The site in question on chorismate mutase from Burkholderiales poses a mixed chemical problem. Acidic side chains and glutamines sit among small alanines and aromatic rings, on a mostly helical surface. A binder has to cover the greasy parts without stranding the polar groups that it takes away from water.

Target sequence: MSTVVVQHCDTMADVRRHIDALDDRIVALLAERSGYVAQAARIKQRADQVYDQARIDFIIDRVRAQARQAGAPEAVMEATYRAMIAAFIEFEQGEFARLKEGAGS

Starting minibinder, 85 residues: SPMTAEELIDRLKEEQFRISQARNLRQLFRAGRRFKGYYREVMRRFGETDPAAKRAALGLFETSGIMFNRQRARHIAAEARRRRQ

Co-folded model of the target and the binder:
Amino acid sequence: MSTVVVQHCDTMADVRRHIDALDDRIVALLAERSGYVAQAARIKQRADQVYDQARIDFIIDRVRAQARQAGAPEAVMEATYRAMIAAFIEFEQGEFARLKEGAGS
Amino acid sequence: SPMTAEELIDRLKEEQFRISQARNLRQLFRAGRRFKGYYREVMRRFGETDPAAKRAALGLFETSGIMFNRQRARHIAAEARRRRQ
């Protein structure tokens, strides 16, 4: 488990510089996540397989546990991940439709 | 014959997909109305007796609401753009 270290900042410019650098990394990670979600859309056989409550519950439980271990605010982390998962479900449904249209015309 | 909880949850998933793929406001609102109908039936018949069905329906309601609002905004903007042309 990686240790989270937050540097002390004395100015808002320093705070924003660190947040901007983190956002660059977060975007790269989410771009990678979108690639695997697109593959999930390719592998699934029916559109109704995209929404999976058991998988959502698993992800949220895991994220809450990771937040606790890292000393992060659990409520913020859960809210963020629920919004992200909803957006990726919609993205996956769009990918499923696109791939089905390309395959079956 | 009345649908089972599992069948109703499957219908909710189907209507969520239709919401995400709606090509115009008419299709969007039709899918939204069907979704709400199935949601009410799940909650009325199984909301007190089937915790798994309740949890799934609530999750689908929340995610479908987000999708519906996004799709509605998209189609309204597209229609406004066409009227300016």

Every structure and outcome here is computed rather than measured. Each round edits the binder's parent sequence, meaning the best design so far, and is compared with it.

## Round 1: F17L+R70K

Q: Binder Phe17, on helix 1, rests against target Ala47, Gln93 and Phe96, while binder Arg70, on helix 3, forms a salt bridge with target Glu90. Does F17L+R70K send binding up, down or nowhere?

A: Far down, in the prediction. The variant finds no reliable placement. Leucine may underfill the ring's space, or lysine may pair less well with the glutamate.

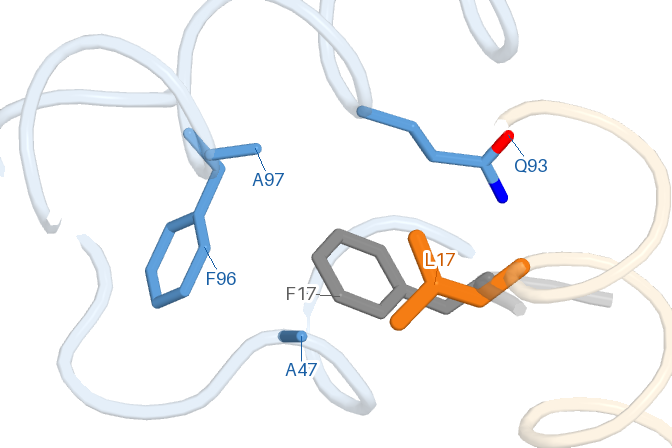
F17L beside target Ala47, Gln93, Phe96 and Ala97, with the old side chain gray, the new one orange and target residues blue. Dashes in these pictures mark polar contacts in a single prediction; a bond that most other predictions lack is treated as absent in the text.

## Round 2: I66W

Q: Binder Ile66, on helix 3, only grazes target Ala86. How would the binder fare with I66W?

A: Better, by prediction, and this becomes the parent sequence. Trp66 lies across target Ala86 and Ala87, although binder Ala56 and Arg70 lose their packing against target Gln53 and Glu90, respectively. Small alanines probably leave a flat patch that suits a broad ring.

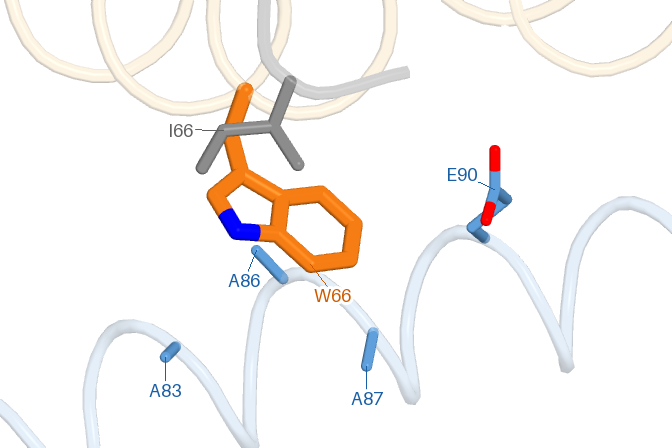
I66W with target Ala83, Ala86, Ala87 and Glu90.

## Round 3: S20A

Q: Binder Ser20, on helix 1, touches and hydrogen-bonds to target Gln93. What does S20A do to predicted binding?

A: Decline, and a steep one. No trustworthy complex emerges. Alanine is serine without its hydroxyl, so that hydrogen bond is likely important.

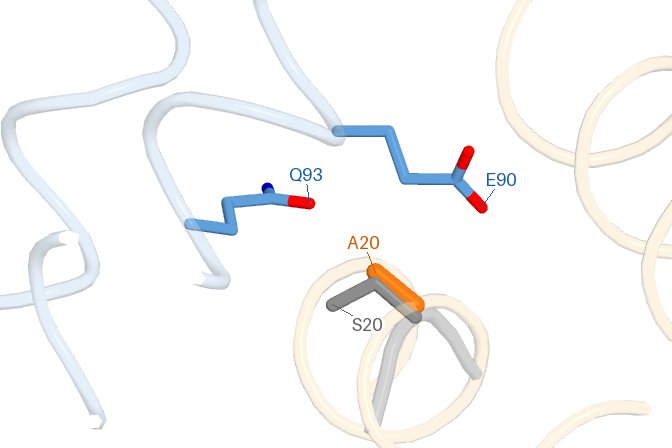
S20A laid onto the parent's pose, with target Glu90 and Gln93.

## Round 4: K13N+M67N

Q: Binder Lys13, on helix 1, lies along target Asp48 and Tyr51 and hydrogen-bonds to the tyrosine's backbone. Binder Met67, on helix 3, covers target Ile89 and Glu90. Would K13N+M67N lose grip?

A: Yes, its predicted grip loosens greatly, leaving its position uncertain. Asparagine may be too short and polar for either job, though the edits cannot be separated.

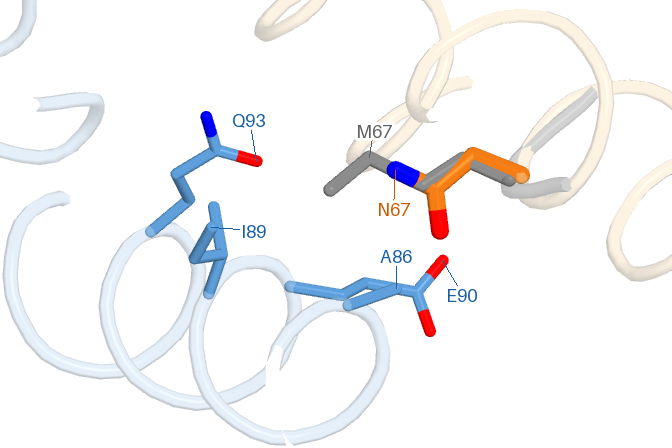
M67N laid onto the parent's pose, with target Ala86, Ile89, Glu90 and Gln93.

## Round 5: E62N

Q: Binder Glu62, on helix 3, brushes target Arg82. Would E62N outcompete the parent sequence?

A: Plausibly not. They are predicted to be evenly matched, and the parent sequence stays. Asn62 makes no lasting contact, suggesting that the opposite charges were contributing little.

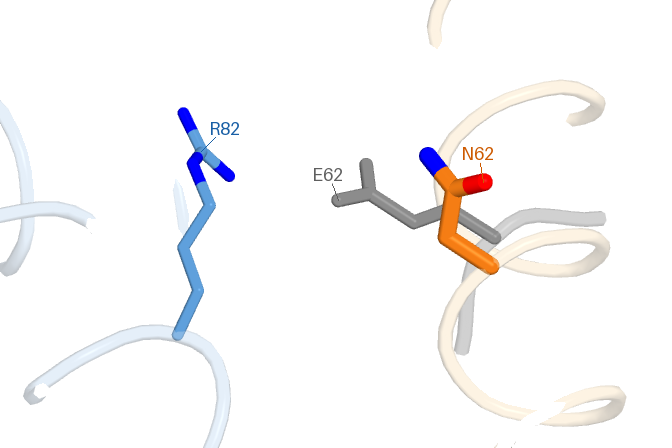
E62N near target Arg82.

## Round 6: Q21V+L60Y

Q: Binder Gln21, on helix 1, skims target Gln93, Gly94 and Ala97. Binder Leu60, on helix 3, presses against target Tyr51 and hydrogen-bonds to it through its own backbone. Is Q21V+L60Y bad news?

A: Yes, very bad news for predicted binding, with no dependable docking. A tyrosine might crowd the target's own, but the valine could also be responsible.

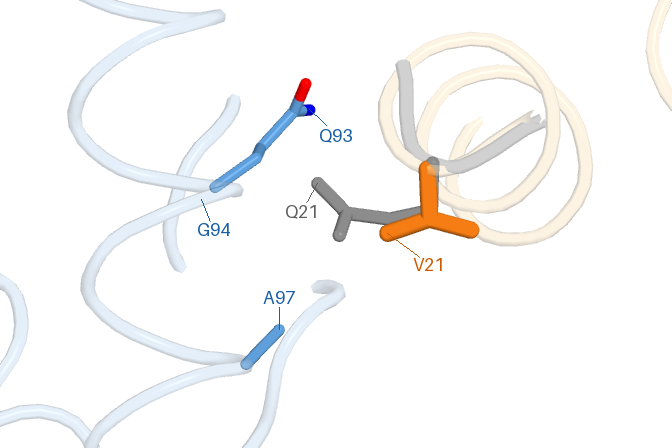
Q21V laid onto the parent's pose, with target Gln93, Gly94 and Ala97.

## Round 7: Q16V+Q21S

Q: On binder helix 1, Gln16 hydrogen-bonds to target Gln93, which binder Gln21 lightly touches. Is binding up, down or flat with Q16V+Q21S?

A: Sharply down, as computed, and the binder's placement is unclear. Valine's side chain cannot hydrogen-bond, a plausible cause, although shortening Gln21 may contribute.

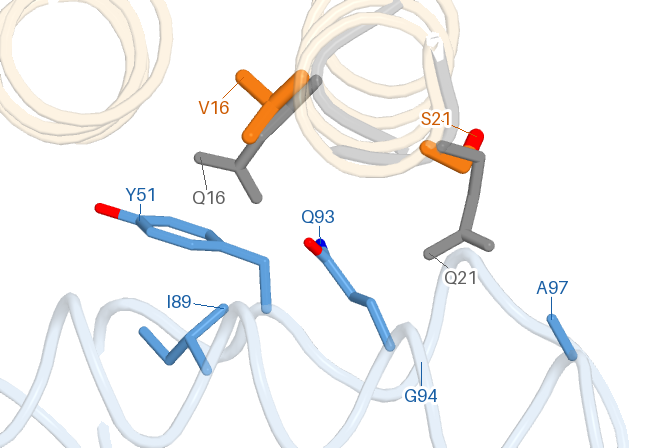
Q16V+Q21S laid onto the parent's pose, with target Tyr51, Ile89, Gln93, Gly94 and Ala97.

## Round 8: R70G+Q71R

Q: Binder Arg70 and Gln71 hold target Glu90 by a salt bridge and a hydrogen bond, respectively. How would R70G+Q71R fare?

A: It is predicted to do far worse, with no convincing bound arrangement. Moving arginine one step along a helix turns it about 100 degrees, perhaps away from the glutamate. Glycine may also destabilize the helix.

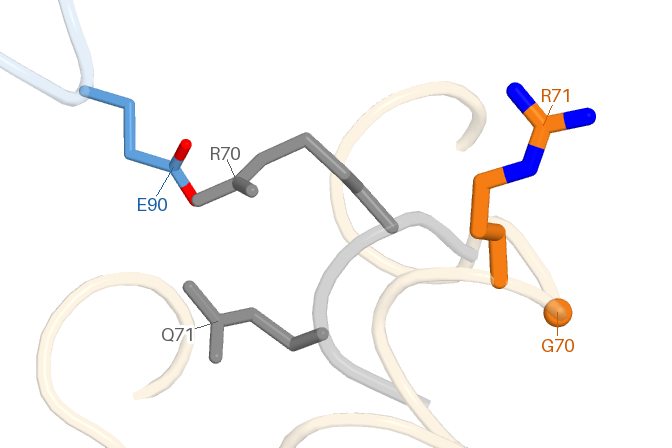
R70G+Q71R laid onto the parent's pose, with target Glu90.

## Round 9: M67Q+R70H

Q: Binder Met67 sits on target Ile89 and Glu90, and binder Arg70 pairs with that glutamate. What verdict describes the effect of M67Q+R70H?

A: Decline, according to the prediction. The model is too uncertain to show new contacts. Glutamine adds polarity at a packing position, and histidine is short and mostly neutral, so either could hurt.

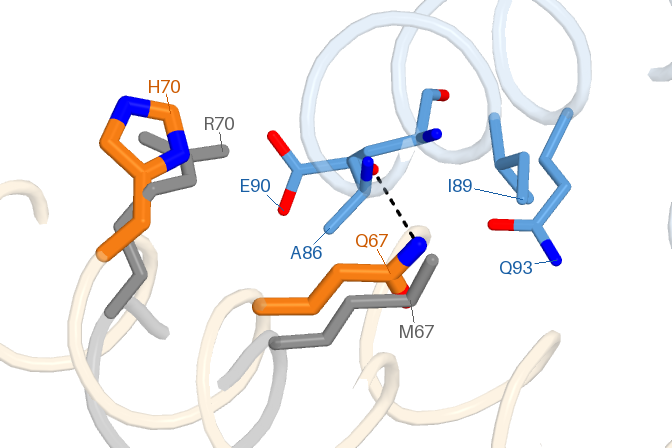
M67Q+R70H with target Ala86, Ile89, Glu90 and Gln93.

## Round 10: L60H

Q: Binder Leu60 leans on target Tyr51. Would L60H loosen the binder's hold?

A: Yes, the modelled hold is much weaker, and no clear pose remains. A rigid, polar ring is probably a poor substitute for leucine's hydrocarbon surface.

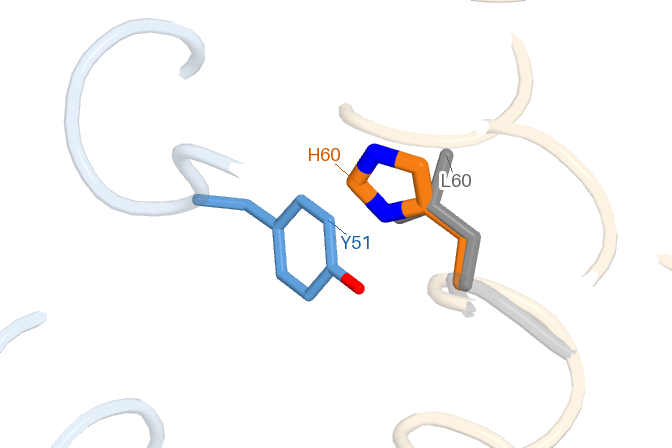
L60H laid onto the parent's pose, with target Tyr51.

## Round 11: F17T

Q: Binder Phe17 nestles among target Ala47, Gln93, Phe96 and Ala97. Would F17T beat the parent sequence?

A: No, it is predicted to lose by a wide margin, without settling on the target. Small, polar threonine likely leaves much of this patch uncovered.

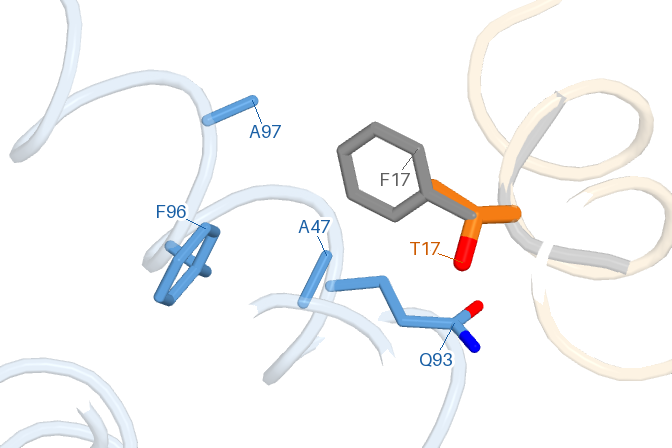
F17T laid onto the parent's pose, with target Ala47, Gln93, Phe96 and Ala97.

## Round 12: F17N+L60I

Q: Binder Phe17 and Leu60 meet the target's aromatic Phe96 and Tyr51, respectively. Does F17N+L60I spell trouble?

A: Yes, serious trouble in the prediction, which offers no credible interface. Losing the ring could suffice, given F17T, so the effect of isoleucine's different branching remains unknown.

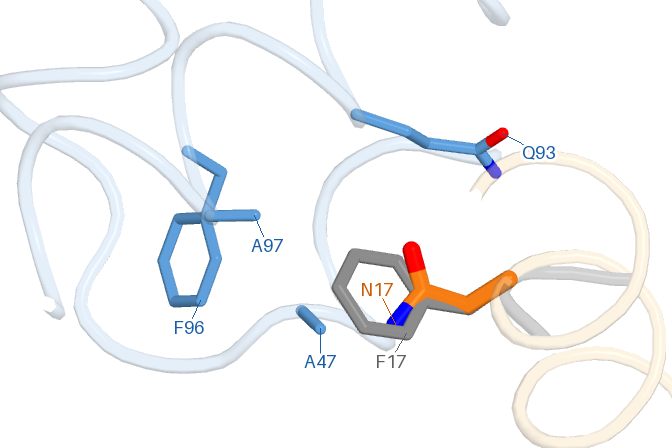
F17N laid onto the parent's pose, with target Ala47, Gln93, Phe96 and Ala97.

## Round 13: L60S

Q: Binder Leu60 engages target Tyr51 with both side chain and backbone. Up, down or flat for L60S?

A: Predicted binding is far down, and the pose is unresolved. Serine has the same backbone groups, which points to lost side-chain packing as the likely cause.

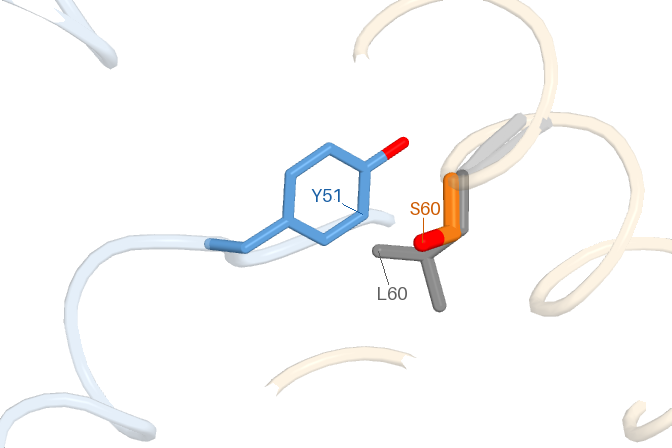
L60S laid onto the parent's pose, with target Tyr51.

## Round 14: R55S+M67H

Q: On binder helix 3, Arg55 forms a salt bridge with target Asp57, and Met67 contacts target Ile89 and Glu90. How would R55S+M67H compare with the parent sequence?

A: It is expected to be far worse, and cannot be placed with confidence. The missing charge pair, the polar ring at position 67, or both may explain it.

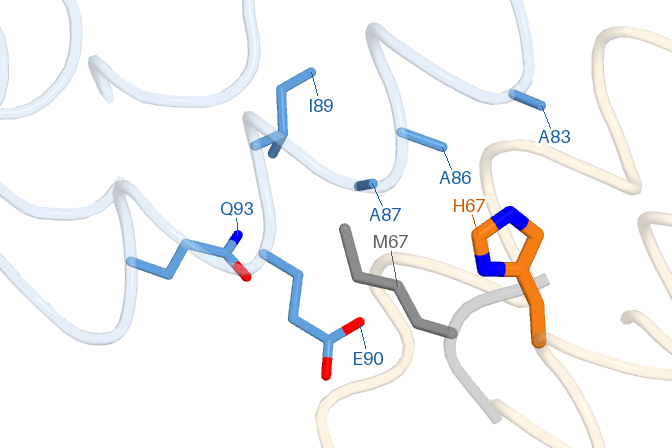
M67H with target Ala83, Ala86, Ala87, Ile89, Glu90 and Gln93.

## Round 15: L60M

Q: Binder Leu60 offers target Tyr51 a branched, nonpolar side chain. What follows from L60M?

A: Decline, as modelled. Met60 keeps both the packing and the backbone hydrogen bond, and binder Gln16 gains contact with target Tyr51, so the contacts do not explain the drop. Perhaps flexible methionine fits less snugly.

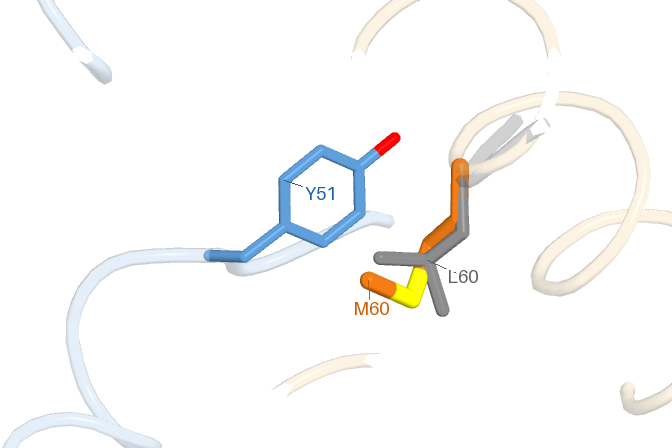
L60M against target Tyr51.

## Round 16: D10L+M67I

Q: Binder Asp10, on helix 1, sits near target Asp48, another negative charge, while binder Met67 touches target Ile89 and Glu90. Would D10L+M67I lose grip?

A: No, its predicted grip tightens greatly, and both edits enter the parent sequence. Leu10 rests against target Asp48, while Ile67 keeps only the contact with target Glu90. Trading repulsion for packing is an appealing explanation, but neither edit is tested alone.

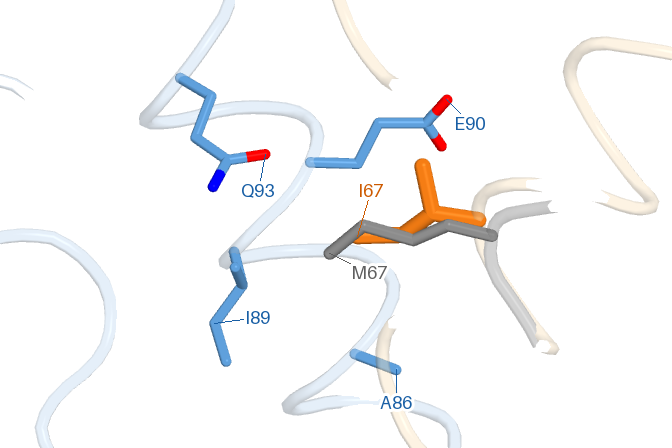
M67I with target Ala86, Ile89, Glu90 and Gln93.

## Round 17: R55L+T63W

Q: Binder Arg55 pairs with target Asp57, and binder Thr63, also on helix 3, touches target Tyr51 and Ala86. Would R55L+T63W outcompete the parent sequence?

A: No, it is predicted to lose heavily, with no reliable binding geometry. Leucine cannot form the salt bridge, and tryptophan may be too bulky for threonine's space.

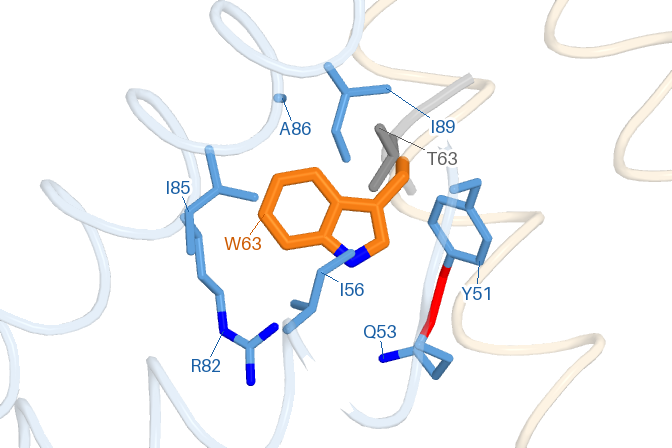
T63W with target Tyr51, Gln53, Ile56, Arg82, Ile85, Ala86 and Ile89.

## Round 18: G32A+A56T

Q: Binder Gly32, on helix 2, has no persistent target contact, and binder Ala56, on helix 3, just reaches target Gln53. Is G32A+A56T bad news?

A: No, it is good news for predicted binding, and both edits are kept. Thr56 settles against target Gln53, and binder Thr63 gains contact with target Ile89. Ala32 stays out of the interface but may steady its helix, so either edit could be helping.

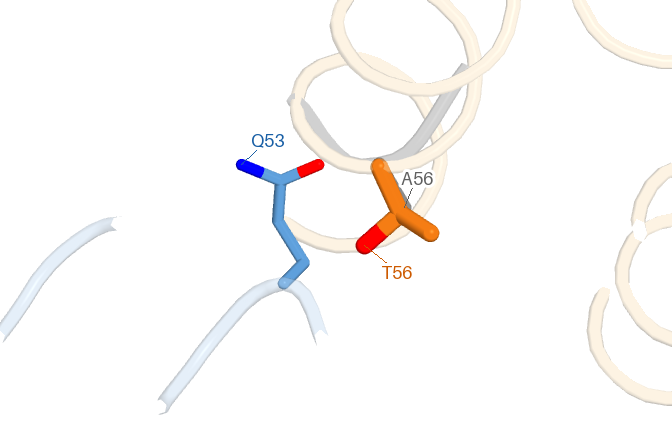
A56T beside target Gln53.

## What this target wants

The best design carries D10L+G32A+A56T+I66W+M67I. It is predicted to bind far better than the start, with a confidently modelled interface.

Final sequence: SPMTAEELILRLKEEQFRISQARNLRQLFRAARRFKGYYREVMRRFGETDPAAKRTALGLFETSGWIFNRQRARHIAAEARRRRQ

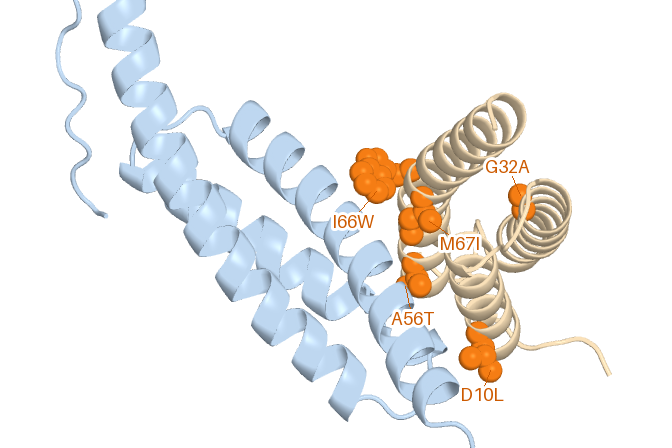
The final complex, with the target pale blue, the binder pale orange and side chains that differ from the start as orange spheres.

The predictions favor well-fitted nonpolar side chains on binder helices 1 and 3. Single edits support phenylalanine at 17 against target Phe96 and its neighbors, leucine at 60 against target Tyr51, and tryptophan at 66 over target Ala86 and Ala87. They also support serine at 20, whose hydroxyl meets target Gln93.

Paired edits give less certain support to the rest. The favored binder keeps Lys13 along target Asp48 and Tyr51, Gln16 on target Gln93, Arg55 opposite target Asp57, and Arg70 and Gln71 around target Glu90. It has nonpolar residues at 10 and 67, compact threonines at 56 and 63, and alanine at 32, away from the interface.

The predictions argue against shrinking binder Phe17, removing the hydroxyl of Ser20, or replacing Leu60, even with methionine. More tentatively, they disfavor polar side chains at 67, great bulk at 63, losing either salt bridge, and a negative charge facing target Asp48.